Q: What surface does the binder cover? The target is a bacterial hydrogenase formation chaperone of the HypC/HybG/HupF family, and the binder is a 123-residue nanobody.

Target: MCLAIPGELVSIDASGVMPMGVVRFAGVSRTVCLACTPEARVGDYVVVHAGYAMAVVDAAAAQETLALLGQ

Starting nanobody: QVQLQESGGGLVQPGGSLRLSCAASGFTLSESYMSWVRQAPGEGREWVSDISSKGGLTFYADSVKGRFTIARDNVKNTLYLLMDSLKSDDTAVYYCARDNGKRSDGRDAYDHWGQGTQVTVSS

Predicted structure:
């Protein structure tokens, strides 16, 4: 099962047709589409699945998710 | 001019503890995603730990989980790695690194590195 992983949104590029962002987690980064989370801002925590940020979450929710994933 | 300066390394016995420091200048740590990375002699760099810019998320490599703690002091603008239960496999040069956040997938997303501090664990 592929669970959505929380990470920190560290940059946003809204210059193209689709808003894109870079998300950091666990020693890696991923470029993701932000179209589903237009409210997301640099510094927010987002949950990523299938190349998309699916939700903006607060620190408590992000930490809770990481604990369930064994972090 | 962004600078990162690690310190606190040294020679310790197995089971011992160290606290590494990374003094940052030219930027505010609480606005940056920061990492510790280590490199053993003759090996590639191994990611160790991350702290998010707001400090609400911390991540650890499986090899150090439960033994190392990343922390920071925003007043001193200093990042820490608290290392407990040290093993010989932890022997390496330890670097702190700043994530630049720009359009990069993969390991080259760090724009600044410190000079490193040597940790040696031997009996």
């Amino acid at each position: 099962m592929c669970l959505a992983i929380p990470g920190e949104l560290v940059s946003i590029d809204a210059s193209g047709v689709m808003p894109m962002g870079v998300v950091r987690f666990a020693g890696v980064s991923r470029t993701v589409c932000l179209a589903c989370t237009p409210e997301a801002r640099v510094g927010d925590y987002v949950v990523v699945h299938a190349g998309y940020a699916m939700a903006v979450v607060d620190a408590a929710a992000a930490q809770e998710t990481l604990a369930l994933l064994g972090q | 001019q962004v600078q990162l300066q690690e310190s606190g390394g040294g020679l310790v016995q197995p089971g011992g503890s160290l606290r590494l420091s990374c003094a940052a200048s030219g930027f505010t740590l609480s606005e940056s995603y920061m990492s510790w990375v280590r490199q053993a002699p003759g090996e590639g760099r191994e990611w160790v730990s991350d702290i998010s810019s707001k400090g609400g998320l911390t991540f650890y490599a499986d090899s150090v989980k439960g033994r190392f703690t990343i922390a920071r002091d925003n007043v001193k603008n200093t990042l820490y790695l608290l290392m407990d239960s040290l093993k010989s496999d932890d022997t390496a040069v330890y670097y702190c690194a700043r994530d630049n956040g720009k359009r990069s997938d993969g390991r080259d997303a760090y724009d600044h590195w410190g000079q490193g501090t040597q940790v040696t664990v031997s009996s």

A: It covers several strands, a loop and part of a helix, a patch that mixes charged and nonpolar side chains. Every structure here, and every rise, fall or standstill in binding, is computed rather than measured. Numbering is sequential along each chain and follows no antibody scheme. Each mutant is compared with the parent sequence, meaning the best design so far.

Q: In the binder's CDR2, L57 rests against target G7, Y45, A62, Q63 and L66, and F59 against target F25, A26 and L66. Would L57Y with F59L make a stronger or weaker binder?

A: Weaker, by prediction, with no reliable pose. Enlarging one side chain while shrinking the other may spoil their nonpolar fit, though the effects cannot be separated.

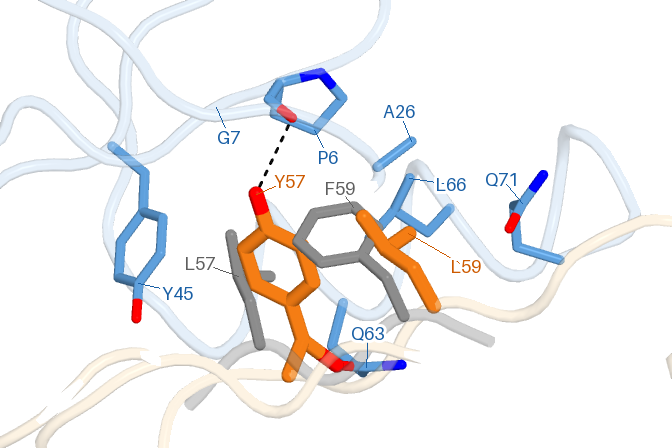
L57Y and F59L near target Y45, L66 and A26, with old side chains gray, new ones orange and target residues blue. Throughout, dashed lines are the polar contacts of just the one model drawn; the description keeps to bonds found in a majority of the models.

Q: G101 in CDR3 hydrogen-bonds through its backbone to target S11. Predict the direction in which G101I shifts affinity.

A: Downward; affinity likely drops. No dependable pose emerges. Branched isoleucine may crowd the site or prevent a backbone shape that glycine allows.

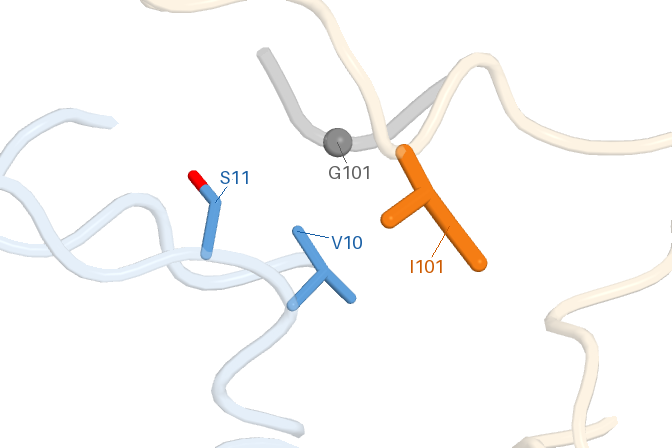
G101I beside target V10 and S11.

Q: K54 in CDR2 touches target G43 and hydrogen-bonds to its backbone, while L57 lies against target Y45 and the helix. Sort K54Y with L57Q: stronger binder, weaker binder, or no change.

A: Weaker binder, as modelled, and its placement is uncertain. Losing lysine's hydrogen bond or making position 57 polar could each contribute.

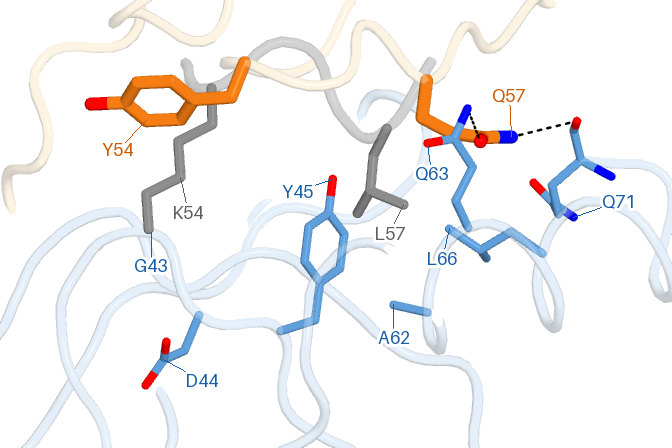
K54Y and L57Q near target G43, Y45, Q63 and L66.

Q: The backbone of G56 in CDR2 hydrogen-bonds to target Y45 and Q63. Say we engineered in G56L. Gain, loss, or no real change?

A: A predicted loss. There is no trustworthy pose to inspect, but leucine may be too bulky where the backbone comes so close to the target.

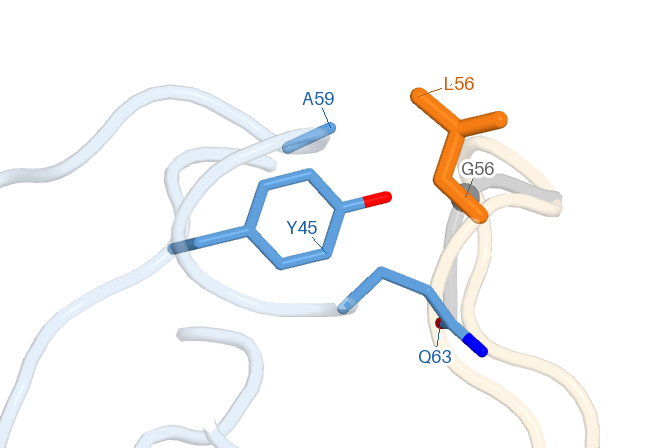
G56L near target Y45, A59 and Q63.

Q: D99 in CDR3 lies against target R24 and forms a salt bridge with it. Does D99P make a weaker binder?

A: Not weaker; predicted stronger, in fact, so D99P enters the parent sequence. Proline still touches R24, while binder D108 takes up a salt bridge with it and reaches target V28 and S29. Binder S52 loses contact with target E8, and G101 its bond to target S11. Proline's rigid ring may favor a better CDR3 shape.

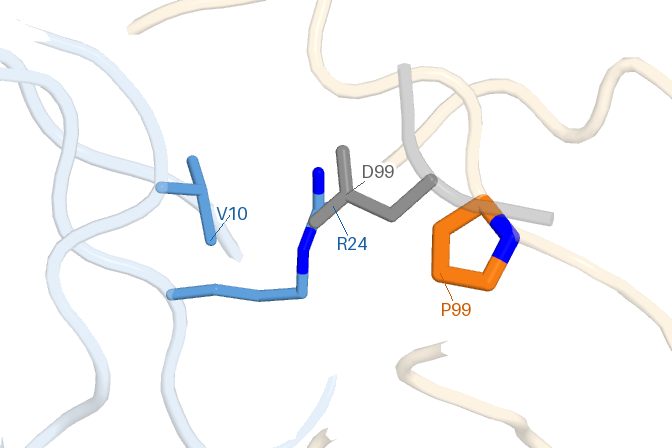
D99P beside target V10 and R24.

Q: Binder L57 sits against target G7, Y45 and the helix, while R107 in CDR3 only grazes target G27 and V28. What happens to binding with L57F and R107G?

A: It is expected to stay put, and neither is kept. The pose moves, leaving F57 on target L66 alone. Binder S35 and D50 gain bonds to target R24, perhaps offsetting those that S52 and G56 lose to target Y45.

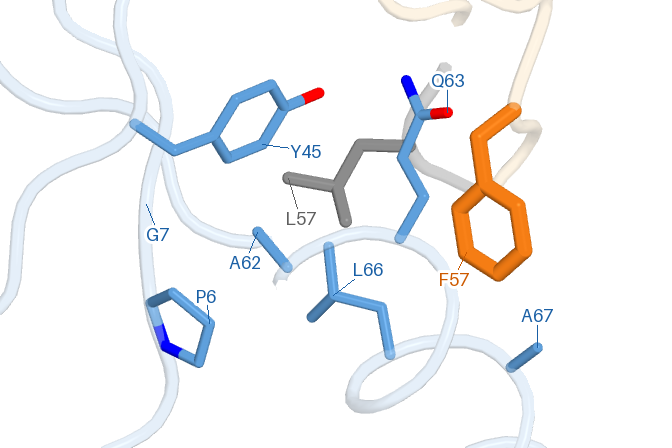
L57F near target Y45, Q63 and L66.

Q: If R107G were made alone, removing that light touch on target G27 and V28, would you call the result stronger or weaker?

A: Neither; computed binding is comparable, and the parent sequence stands. G107 has no lasting contact. Binder D50 and Y110 gain bonds to target R24 as D108 lets go of target V28 and S29. The binder's arginine seems dispensable.

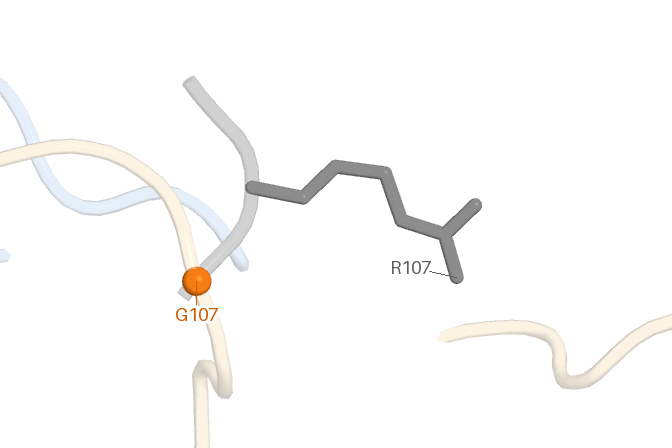
R107G, with the old binder overlaid on the new pose.

Q: Binder L57 and F59 together cover target L66 and nearby residues. Which way does affinity shift with L57Q and F59Q?

A: Sharply downward, in the prediction, with no credible pose. Glutamine's polar amide is costly to bury, so it probably substitutes poorly for these hydrophobic side chains.

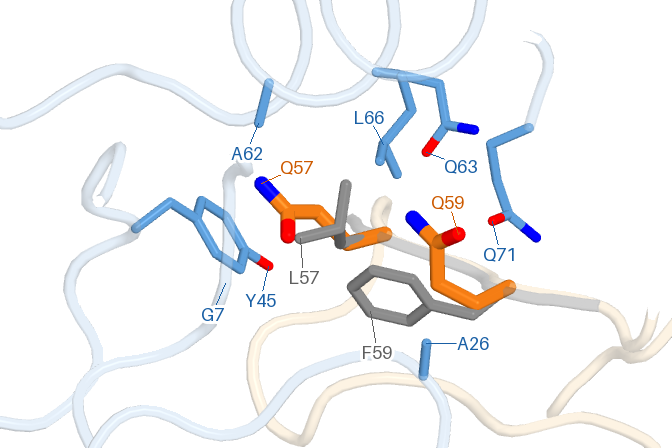
L57Q and F59Q overlaid on the earlier pose, near target A26, Y45 and L66.

Q: Take L57F alone, replacing the leucine against target G7, Y45 and the helix. Which bin: stronger, weaker, or no change?

A: No predicted change, so leucine stays. In a shifted pose, phenylalanine contacts target Y45, Q63 and L66. Bonds to target R24 appear, while others to Y45 and G70 disappear. The position apparently tolerates another hydrophobic side chain.

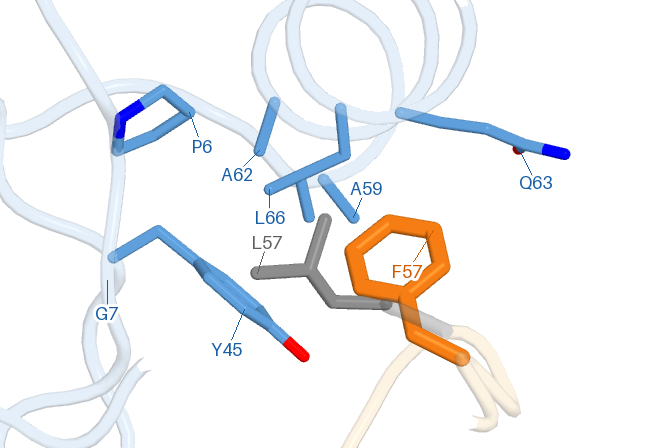
L57F among target G7, Y45, Q63 and L66.

Q: S52 in CDR2 touches target Y45 and hydrogen-bonds to it. Say we introduced S52K. Gain, loss, or no real change?

A: A large computed loss, leaving no reliable pose. A long, charged lysine probably cannot fit where the small serine sits.

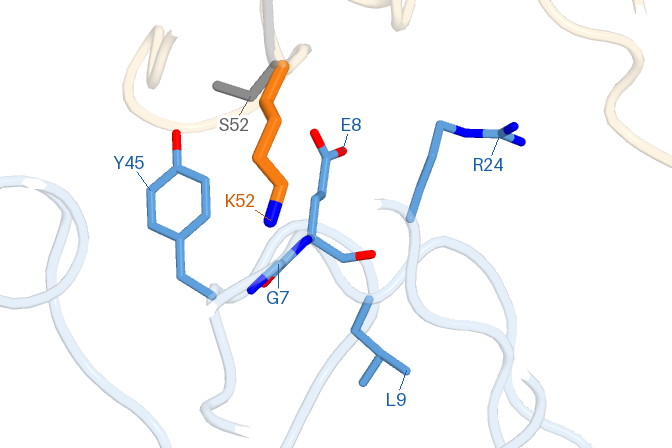
S52K overlaid on the earlier pose, near target E8, R24 and Y45.

Q: R103 in CDR3 just brushes target S29. Can you tell me whether R103T weakens binding?

A: It strengthens predicted binding and is carried forward. Threonine only skims target V22, and binder D105 loses a backbone hydrogen bond to target S29. These contacts do not explain the gain.

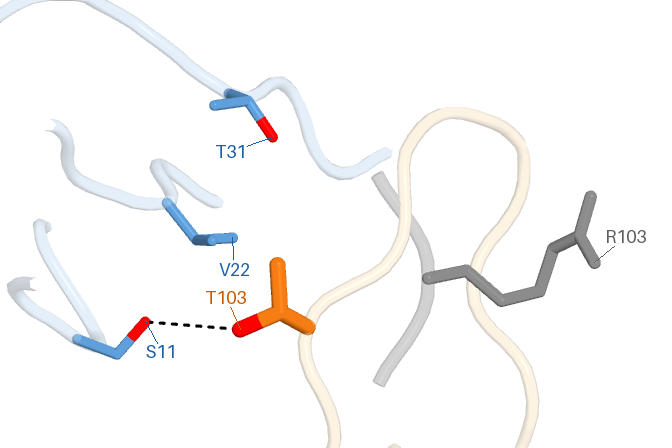
R103T near target S11, V22 and T31, with the old binder overlaid on the new pose.

Q: In this parent sequence, binder R107 still grazes target G27 and V28. What happens to binding with R107G now?

A: It likely stays put, so arginine remains. Glycine makes no stable contact. Bonds form to target R24 and S11 while binder D105 loses its bonds to target T31, possibly an even trade.

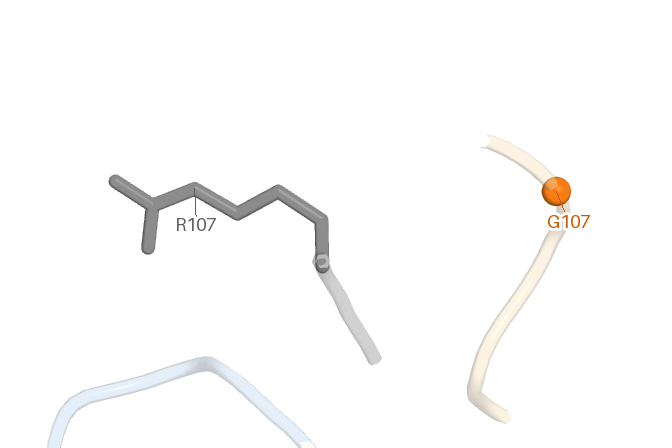
R107G, with the earlier binder superimposed on the new pose.

Q: G55 in CDR2 lightly touches target Y45, and S104 in CDR3 skims target V22, S29 and R30. Would G55V with S104E be stronger or weaker?

A: Stronger, as modelled, and both join the parent sequence. V55 still only brushes Y45, while E104 lies against target S29 and R30 and forms a salt bridge with the latter. The pose shifts: binder Y33 reaches target V10, S35 and D50 bond to target R24, and CDR2 loses contacts with target Y45 and G7. The charge pairing plausibly helps, but neither replacement is tested alone.

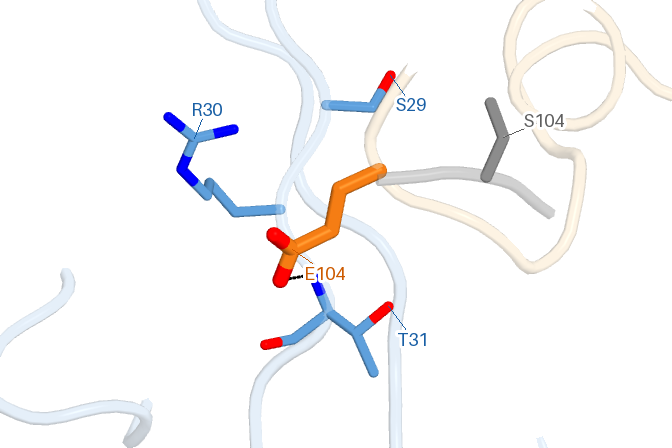
S104E beside target S29, R30 and T31.

Q: Binder F59 now rests on target A26. Predict the direction in which F59V moves affinity.

A: Downward; affinity likely drops steeply, and no pose is dependable. Valine is hydrophobic too, so the ring's size and reach probably matter. That fits the earlier mutants carrying leucine or glutamine here.

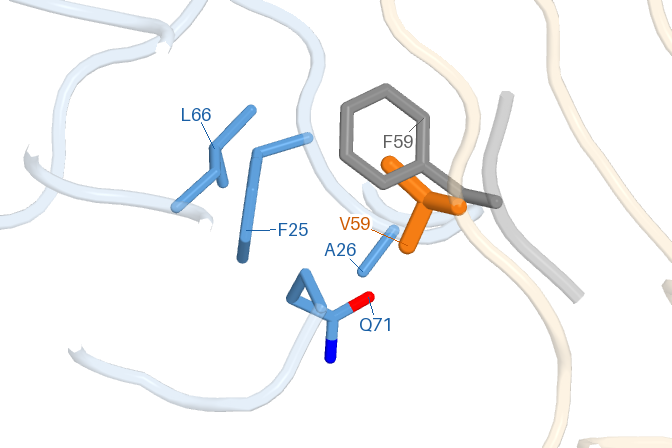
F59V near target F25, A26 and L66.

Q: S35 in CDR1 and Y110 in CDR3 both hydrogen-bond to target R24, and Y110 also lies against it. Sort S35F with Y110H: stronger, weaker, or no change.

A: Weaker, by prediction. F35 touches R24, but H110 has no steady contact, and binder P99 moves from R24 to target V10. Removing two of the arginine's hydrogen-bond partners is a plausible cause, with each replacement's share unknown.

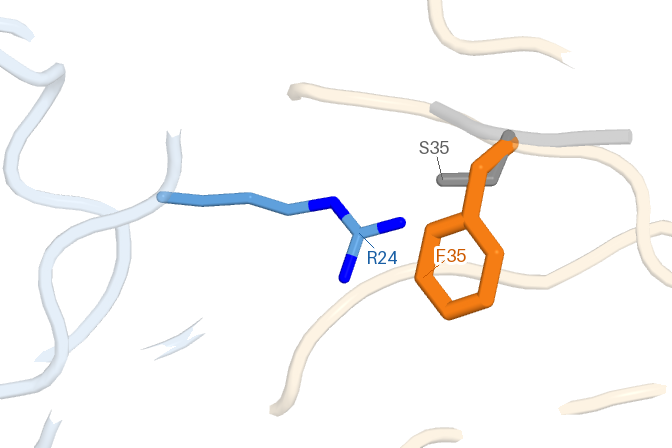
S35F beside target R24.

Q: In CDR3, N100 rests on target V10, and R107 now has no lasting contact. Say we engineered in N100G and R107G. Gain, loss, or no real change?

A: A large predicted gain, and both are kept. G100 merely grazes target V10, S11 and V22, and G107 has no steady partner, so contacts offer little explanation. Glycines might relieve strain in the loop. R107G was neutral in earlier parent sequences, but without N100G alone, the gain belongs to the pair.

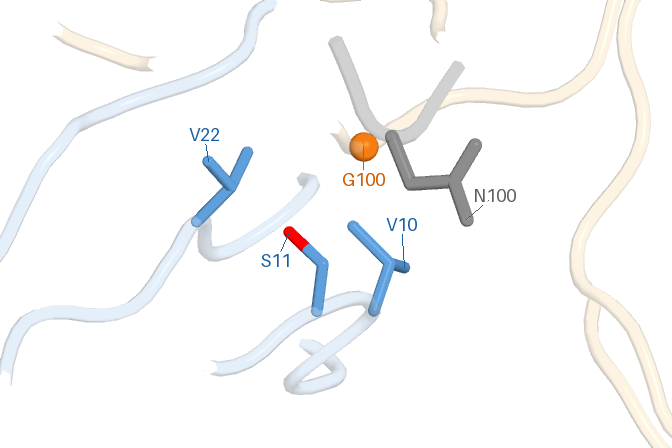
N100G near target V10, S11 and V22.

Q: Binder Y110 lies against target R24 and hydrogen-bonds to it. Would Y110Q make this a weaker binder?

A: Yes, a far weaker one, as computed. Glutamine holds no steady contact, and the pose moves. Histidine also lost contact here, suggesting that tyrosine's large ring and hydroxyl are well suited to meeting the arginine.

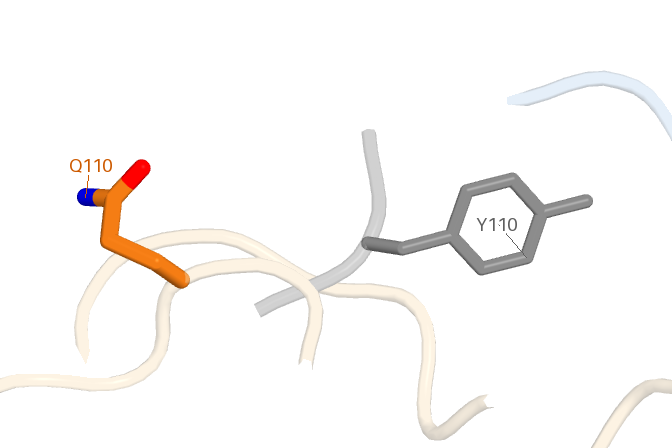
Y110Q, with the old binder overlaid on the new pose.

Q: Binder P99 sits against target R24. What happens to binding in the P99D mutant, which restores aspartate?

A: It is expected to fall a long way, so proline stays. D99 touches R24 and regains the salt bridge, but the pose shifts, taking binder V55 from target Q63 to Y45 and A59. Both directions of this replacement suggest that proline's effect on loop shape outweighs a charge pair here.

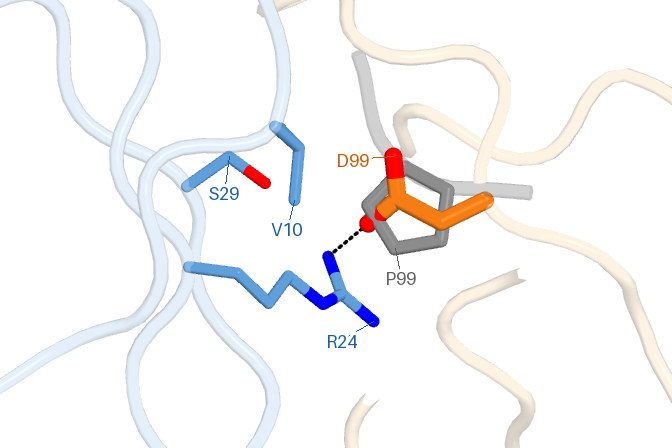
P99D near target V10, R24 and S29.

Q: Which design is best overall?

A: The one carrying G55V, D99P, N100G, R103T, S104E and R107G. It is predicted to bind far better than the start, with a confidently modelled interface.

Final nanobody: QVQLQESGGGLVQPGGSLRLSCAASGFTLSESYMSWVRQAPGEGREWVSDISSKVGLTFYADSVKGRFTIARDNVKNTLYLLMDSLKSDDTAVYYCARPGGKTEDGGDAYDHWGQGTQVTVSS

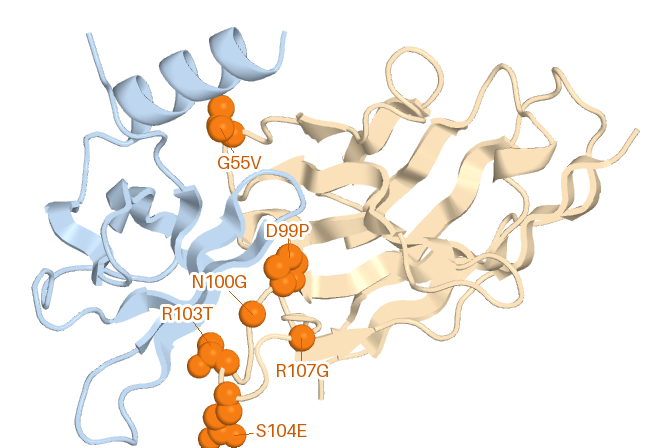
The final complex, with the target pale blue, the binder pale orange and side chains that differ from the start as orange spheres.

Q: What does this target want from a binder?

A: The predictions favor surrounding target R24 with packing from binder Y33, P99 and Y110, hydrogen bonds from S35 and Y110, and a salt bridge from D50. They also favor hydrophobic cover over target A26 and L66, supplied by binder W47, phenylalanine at 59, and leucine or phenylalanine at 57. Binder S53 and G101 add hydrogen bonds to target E8 and S11, respectively.

CDR3 fares best with proline at 99, threonine at 103 and the pair of glycines at 100 and 107. Glutamate at 104 is favored together with valine at 55 in CDR2.

The predictions argue against bulky side chains at 52, 56 and 101, a smaller residue at 59, glutamine at both 57 and 59, and losing tyrosine at 110. They also disfavor aspartate at 99, despite its salt bridge.